# A nanobody against an archaeal lipoate-protein ligase

The target is an archaeal lipoate-protein ligase, possibly a single domain of it.

Target sequence: MRTITHVYKPKDGKMIRVILALDNGKISKVVFAGDFFIDPPEKIKELENTLNGKGIEEALHLIETLLGEKVNLIGCSIEDFKKALHEAYTKSRA

Starting nanobody: EVQLQESGGGLVQAGGSLRLSCAASGSLTSNNIMGWYRQAPGKQREVVAVILSDGDTYYVDSVKGRFTISRDNAKNTVYLQMNSLKPEDTAVYYCNVSDSNRPGHAEWGKGTLVTVSS

Modelled complex:
Amino acid sequence: MRTITHVYKPKDGKMIRVILALDNGKISKVVFAGDFFIDPPEKIKELENTLNGKGIEEALHLIETLLGEKVNLIGCSIEDFKKALHEAYTKSRA
Amino acid sequence: EVQLQESGGGLVQAGGSLRLSCAASGSLTSNNIMGWYRQAPGKQREVVAVILSDGDTYYVDSVKGRFTISRDNAKNTVYLQMNSLKPEDTAVYYCNVSDSNRPGHAEWGKGTLVTVSS
């Protein structure tokens, strides 16, 4: 199992660090860190757990779904999370 | 482990001011993100103000221009200056600390009551 770390810095947002491991092209571990605030705080763990076992296309959709309602996300956007994960995924497969 | 203790709450007349303090008993670093939340009786907890590790601040619309969050890293303390208080600001105020490097780890204070009378 290979684990990579990718840092994405959006133009108008705070840095997001993604720690990613894939197993047969599916997520086996993902962690999001960075200088952003998420309310409720447990939502970040919920997202990370939900993405386990998912391929990249489904994972990007789940980010929209899980962060799109009843979540205060400060310092970065949902699109920032999606791009950070997508870049990490691309880097992991290269 | 960081333990948090709020202080500065109390009873104040509408239009008055209070300064809340949140002292941390553990090590705070430049990677910490801090916030103030409040919970009014019968309502859900809401975020009031956030200060990110780089010092950028964010406020809920109902307090913009009246409340100011700040931090003093040398004293391991975060503050909430509350001016022009309204009865609608009555709530238990909680501080919160998280670490940009350790996702999912957040510490909460025990809360301090602010009552604003008309």

Residues are numbered sequentially along each chain, not by an antibody scheme, and belong to the binder unless labelled as the target's. All structures and binding effects here are computed predictions rather than measurements.

The starting design covers target F37 with I33 of CDR1, V50 of CDR2 and framework Y37. Y37 also hydrogen-bonds to target D39, which forms a salt bridge with framework R45. In CDR2, D54 and D56 pair with target K14, S53 hydrogen-bonds to target D35, and Y58 lies against target I74. CDR3 runs past target R17, A33, G34 and P41.

## CDR2 and its partners in CDR3

Round 1 tries V50->N/D56->Q, which is predicted to be strongly deleterious. The model cannot place the variant reliably. V50 offers a nonpolar surface to target F37 and I74, and D56 a negative charge to target K14; neutral amides plausibly serve neither role.

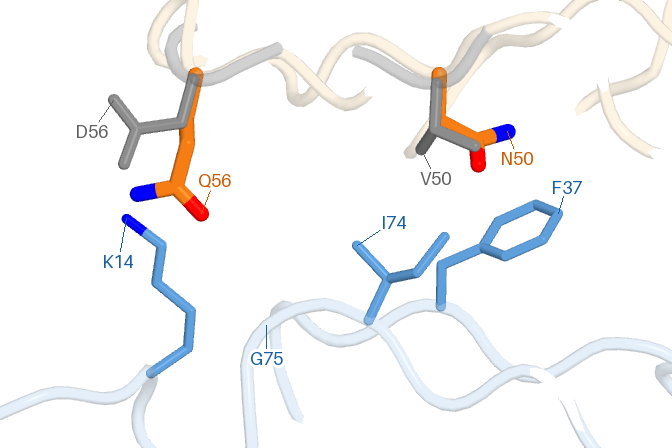
V50->N/D56->Q laid onto the earlier pose near target K14, F37 and I74, with old side chains gray, new ones orange and target residues blue. Throughout, dashed lines are the polar contacts of just the one model drawn; the discussion ignores those that don't recur across predictions.

In round 2, L52->F/S53->N is expected to enhance affinity. L52 meets only target K14, whereas the phenyl ring also reaches target F36, F37 and I74, probably filling this hydrophobic patch better. N53 keeps a hydrogen bond to target D35, while D54 loses both its backbone bond and its like-charge proximity to that aspartate. The pair, whose effects cannot be separated, enters the current lead.

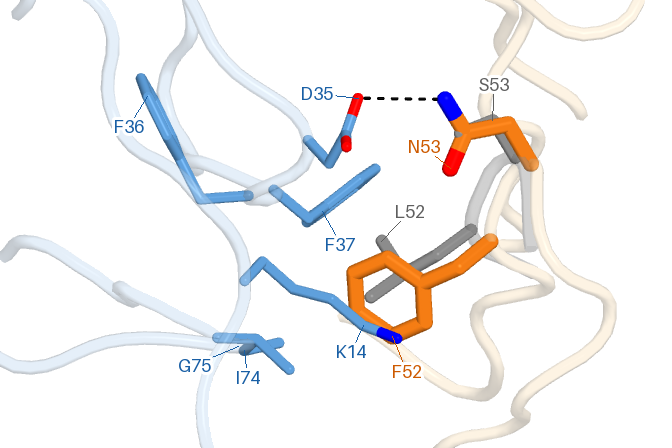
L52->F/S53->N among target K14, D35, F36, F37 and I74.

Round 3, Y58->L/N96->G, makes binding much less likely by the model, and no dependable pose emerges. Y58 loses the ring that lies against target I74. N96, at the base of CDR3, only grazes target F37, but glycine there may loosen the loop.

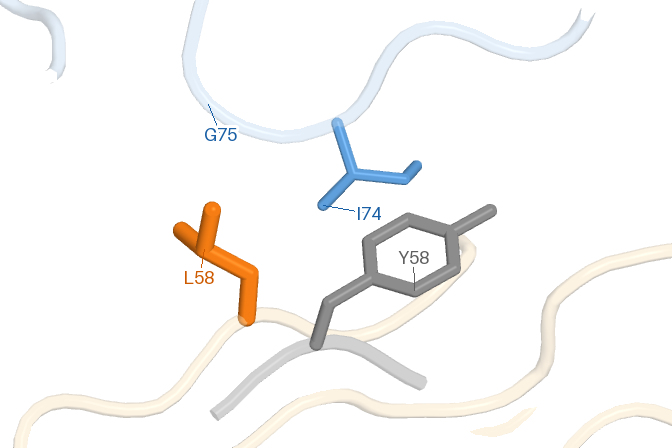
Y58->L beside target I74 and G75.

D54->L/G104->L, in round 4, is predicted to weaken binding. The salt bridge from D54 to target K14 goes, and neither leucine finds a lasting partner, although G104 in CDR3 skims target P41, E42 and I44 in the lead. The contacts of R45 with target D39 and A106 with target P41 also disappear.

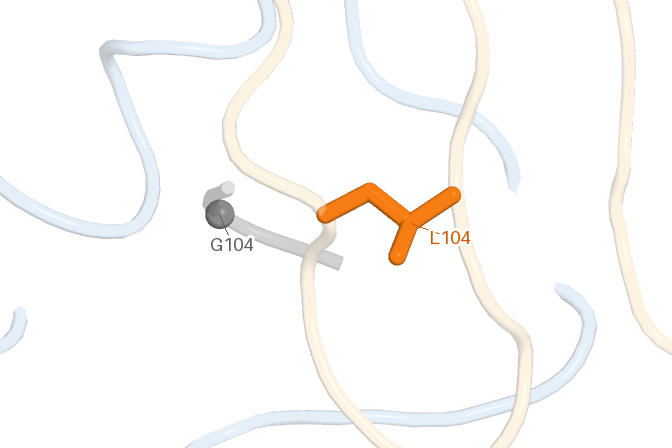
G104->L with the old binder laid onto the new pose, where no target residue is close enough to draw.

For round 5, F52->E/Y58->R is expected to reduce affinity sharply. The complex is too uncertain to read. Both substitutions replace rings that contact target I74 with charged groups, likely a poor match for a nonpolar surface.

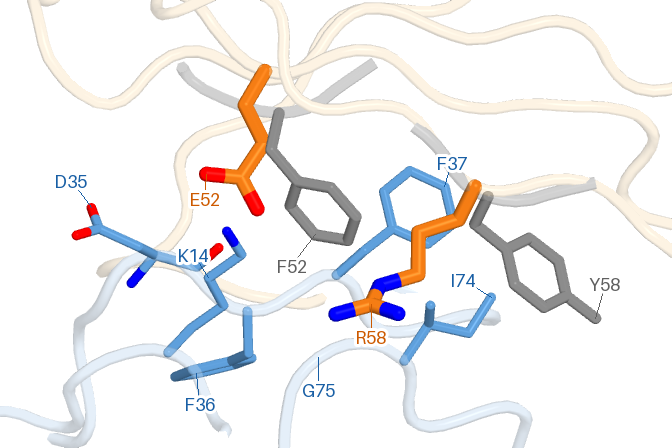
F52->E/Y58->R laid onto the earlier pose near target K14, F36, F37 and I74.

## The loops facing target D35 and P41

Round 6 introduces G104->M/A106->I and is predicted to be deleterious. M104 reaches target I44, and I106 keeps the alanine's contact with target P41. However, I33, R45 and P103 lose their contacts with target D35, D39 and A33, respectively, suggesting that the added bulk shifts the binder.

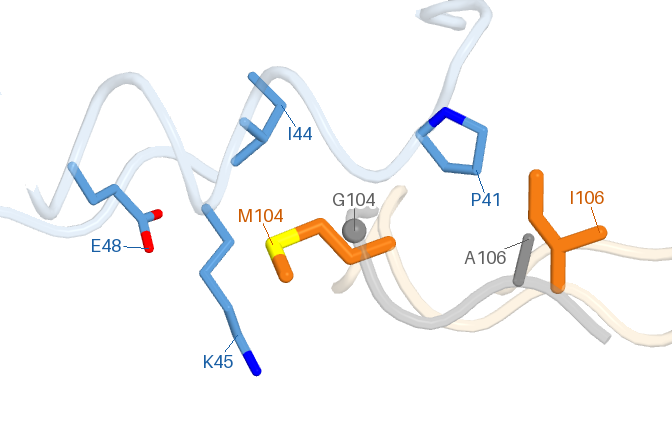
G104->M/A106->I next to target P41, I44 and K45.

With N53->M/D56->Y in round 7, binding is less likely by the model. Methionine gives up the hydrogen bond to target D35, and tyrosine trades a salt bridge with target K14 for a glancing contact with target I74. N101 also loses its hydrogen bond to target R17. The charged residues facing CDR2 seem better served by polar partners.

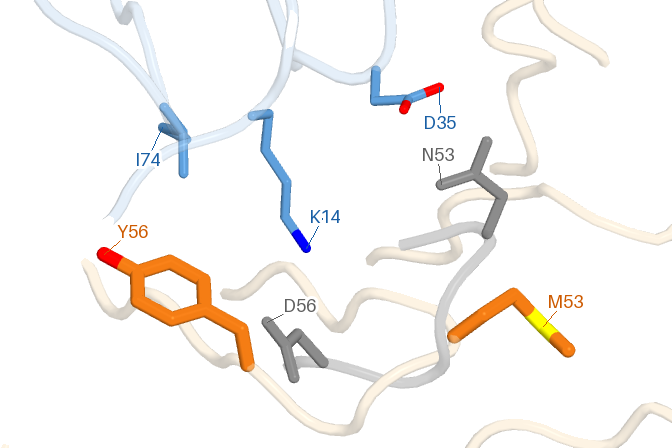
N53->M/D56->Y near target K14, D35 and I74.

Round 8 tests N96->E/G104->V, which is expected to reduce affinity. Both residues make firmer contact, E96 with target F37 and V104 with target P41 and I44. But the glutamate sits near target D39, where repulsion may outweigh that gain, and N101 and P103 release target R17 and F36.

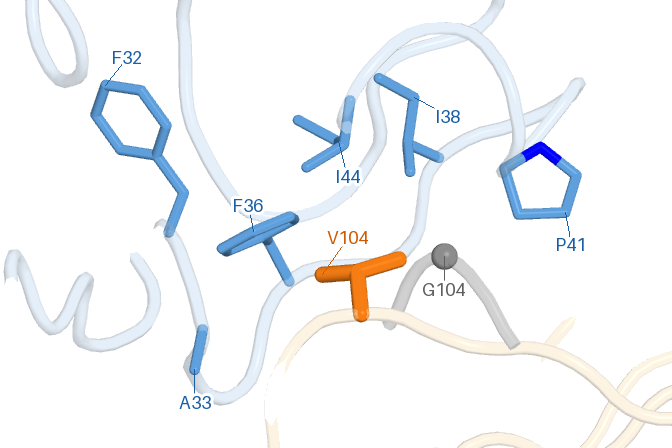
G104->V near target I38, P41 and I44.

N53->I/N96->E, in round 9, is predicted to weaken binding. I53 still meets target D35 but can hydrogen-bond only through its backbone. E96 lies against target F37 and P41, again close to target D39, and D54 approaches target D35, so acids crowd each other at both sites. F52 slips off target F37 toward target D35 and G75.

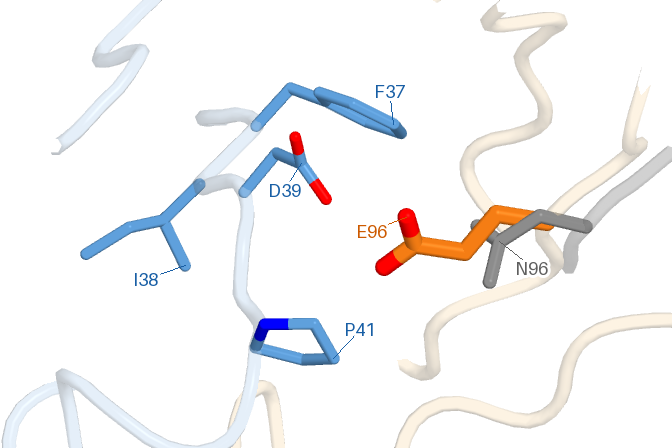
N96->E beside target F37, D39 and P41.

## CDR3 along the target helix, and CDR1

Round 10 brings N101->R/R102->D, predicted to be beneficial. R102 has no stable partner, while D102 forms a salt bridge with target K45 on the helix. R101 gives up the hydrogen bond to target R17 and only brushes that residue and target A33, and F52 gains target G75. The new charge pair is a plausible explanation, though untested alone. Both substitutions join the current lead.

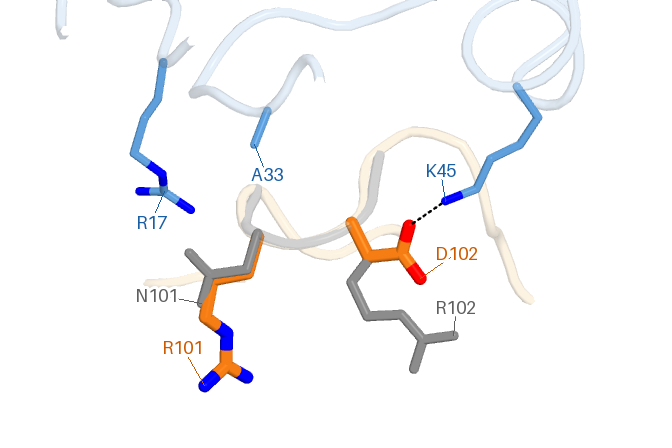
N101->R/R102->D with target R17, A33 and K45.

In round 11, R101->S/G104->L is expected to reduce affinity greatly, leaving no trustworthy pose. Both original residues touch the target only lightly, so contacts explain little. The shape of the CDR3 loop may depend on them.

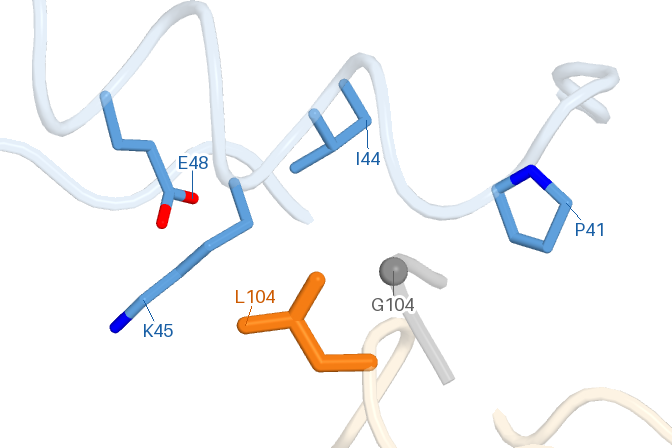
G104->L near target P41, I44 and K45.

Round 12 changes the same positions with R101->G/G104->R and is predicted to be strongly deleterious. G101 gains a main-chain hydrogen bond to target G34, but R104 merely grazes target P41. Further away, I33 loses target D35 and F52 loses target F36 and G75, as though the change in CDR3 unseats the other loops.

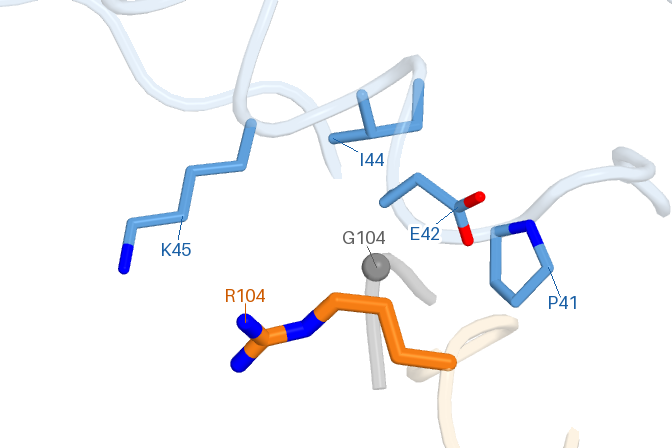
G104->R beside target P41, E42, I44 and K45.

The model finds I33->L/D102->S, in round 13, far less likely to bind. Leucine keeps the CDR1 contact with target D35 but misses target F37, and serine cannot sustain the salt bridge to target K45. Framework V47 also loses target F37 and D39. Side-chain branching may matter at position 33, although the lost charge could be responsible instead.

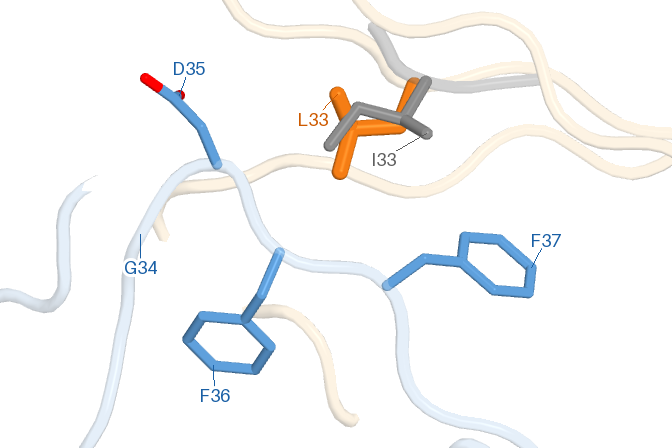
I33->L near target D35, F36 and F37.

Round 14 pairs G35->R/G104->A and is predicted to weaken binding markedly. R35 in CDR1 presses against target F37, which glycine only skims, and A104 meets target I44 and K45. Meanwhile D102 loses its salt bridge and F52 leaves target G75. Either glycine may provide clearance that a side chain takes away.

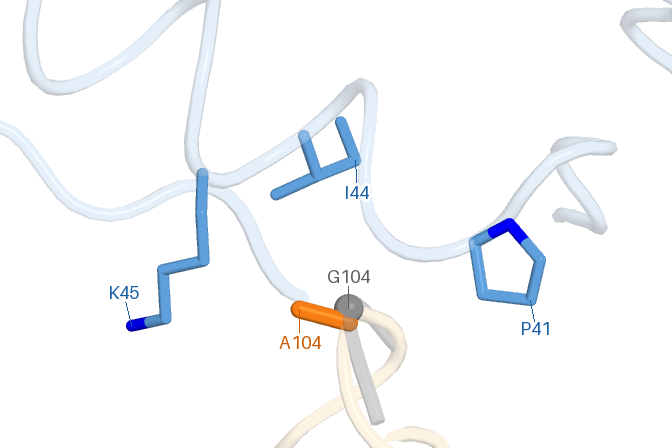
G104->A facing target P41, I44 and K45.

For G104->W/H105->V in round 15, a large reduction in affinity is expected. Position 105 stays clear of the target with either residue. The tryptophan settles against target I44 and K45, and the D102 salt bridge again breaks, consistent with a side chain at 104 obstructing access to that lysine.

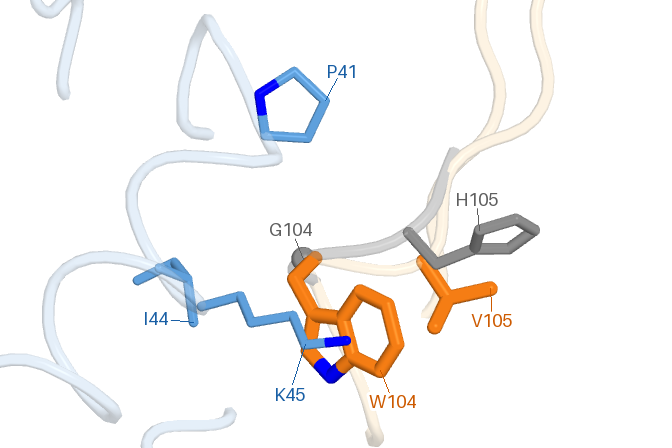
G104->W/H105->V near target P41, I44 and K45.

## Around target F37

Round 16, F52->E/D54->Y, is predicted to be highly deleterious, and the model settles on no reliable arrangement. The variant removes both the ring spanning target F36, F37 and I74 and a salt bridge to target K14. Moving the acid to position 52 evidently does not compensate.

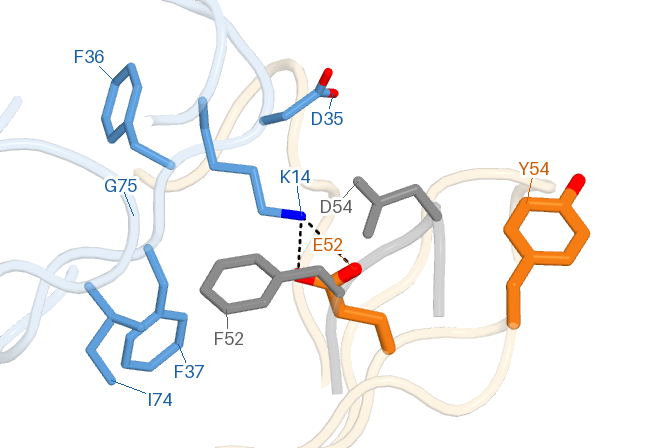
F52->E/D54->Y laid onto the earlier pose near target K14, F36, F37 and I74.

In round 17, Y58->V/A106->F makes binding much less likely by the model. V58 still touches target I74, and F106 extends beyond target P41 to target F37 and D39. Yet V47 loses those last two residues, and N31 hydrogen-bonds to target D35 in place of N53. The new ring may displace existing contacts, and valine may cover less than tyrosine.

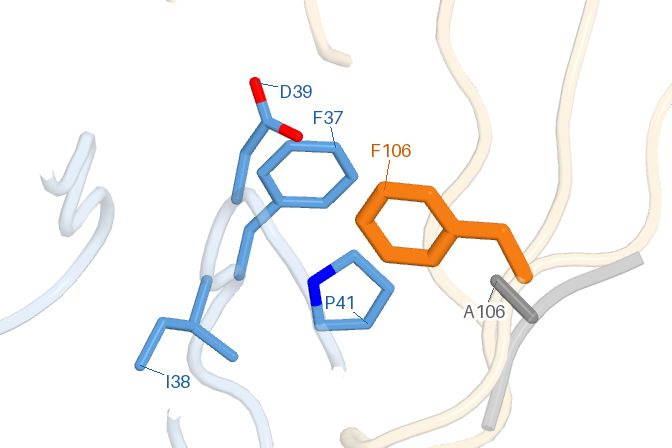
A106->F against target F37, D39 and P41.

M34->V/S98->R, in round 18, is predicted to strengthen binding. S98 in CDR3 does not engage the target, but arginine lies along target F37 and P41 and hydrogen-bonds to the backbone of target I38. Its long chain and polar tip appear to suit this mixed surface. Position 34 in CDR1 makes no lasting contact before or after, though an internal effect is possible. Both pass into the current lead.

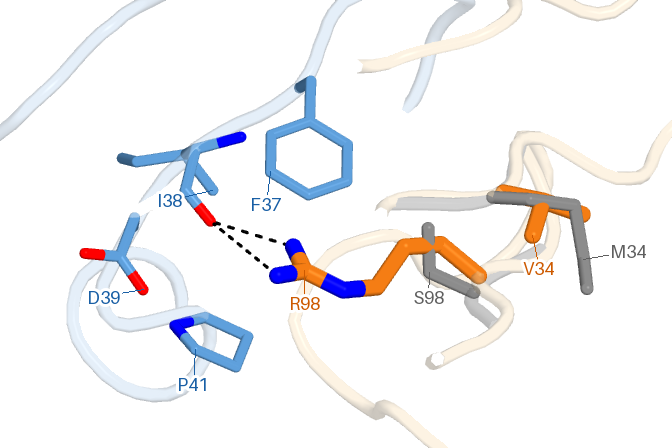
M34->V/S98->R with target F37, I38, D39 and P41.

Round 19 tries V50->I/R98->Y and is expected to reduce affinity substantially. I50 adds target I74 to its contact with target F37. Y98 also meets target F37 and hydrogen-bonds to the backbone of target F36 and I38, but misses target P41, while S100 loses target D35. The contacts do not explain so large a drop; losing a positive charge near target D39 may contribute.

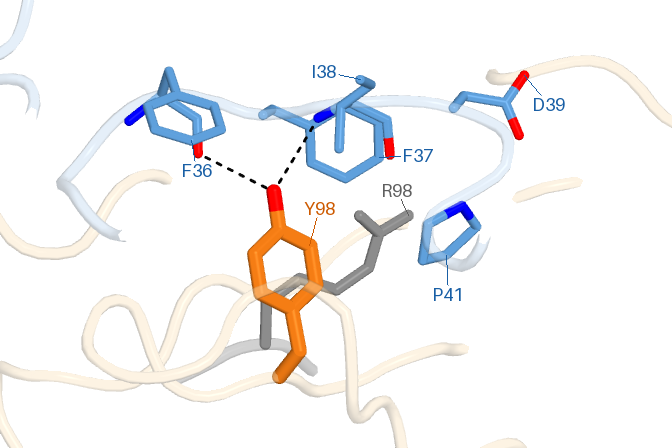
R98->Y beside target F36, F37, I38 and P41.

## The resulting complex

The best design is the lead from round 18, carrying M34->V/L52->F/S53->N/S98->R/N101->R/R102->D. It is predicted to bind far better than the start, with a confidently modelled interface.

Final sequence: EVQLQESGGGLVQAGGSLRLSCAASGSLTSNNIVGWYRQAPGKQREVVAVIFNDGDTYYVDSVKGRFTISRDNAKNTVYLQMNSLKPEDTAVYYCNVRDSRDPGHAEWGKGTLVTVSS

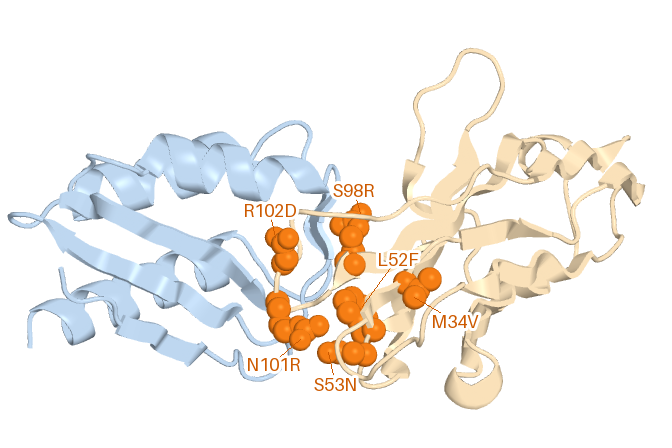
The final complex, with the target pale blue, the binder pale orange and side chains that differ from the start as orange spheres.

## What this target wants

The predictions favor a binder built around target F37, enclosed by I33, Y37, V47, V50, F52 and R98. They prefer an aromatic ring at 52 reaching target F36 and I74, tyrosine at 58 against target I74, and arginine at 98 reaching the backbone of target I38 and the ring of target P41.

Around that core, they favor acids at 54 and 56 for target K14, a polar side chain at 53 for target D35, and the hydrogen bond from Y37 to target D39. In CDR3, S100 bonds to the backbone of target G34, while P103 and a small A106 supply nonpolar contacts. R101 with D102 is also favored, although the salt bridge to target K45 is not a steady feature of the final model.

The predictions argue against charged residues at 52 and 58, an acid at 96 near target D39, and larger side chains at 35 or 106. Every variant replacing G104 fares worse, even when it adds contacts. Because all substitutions come in pairs, these single-position preferences remain inferences, firmest where they recur with different partners.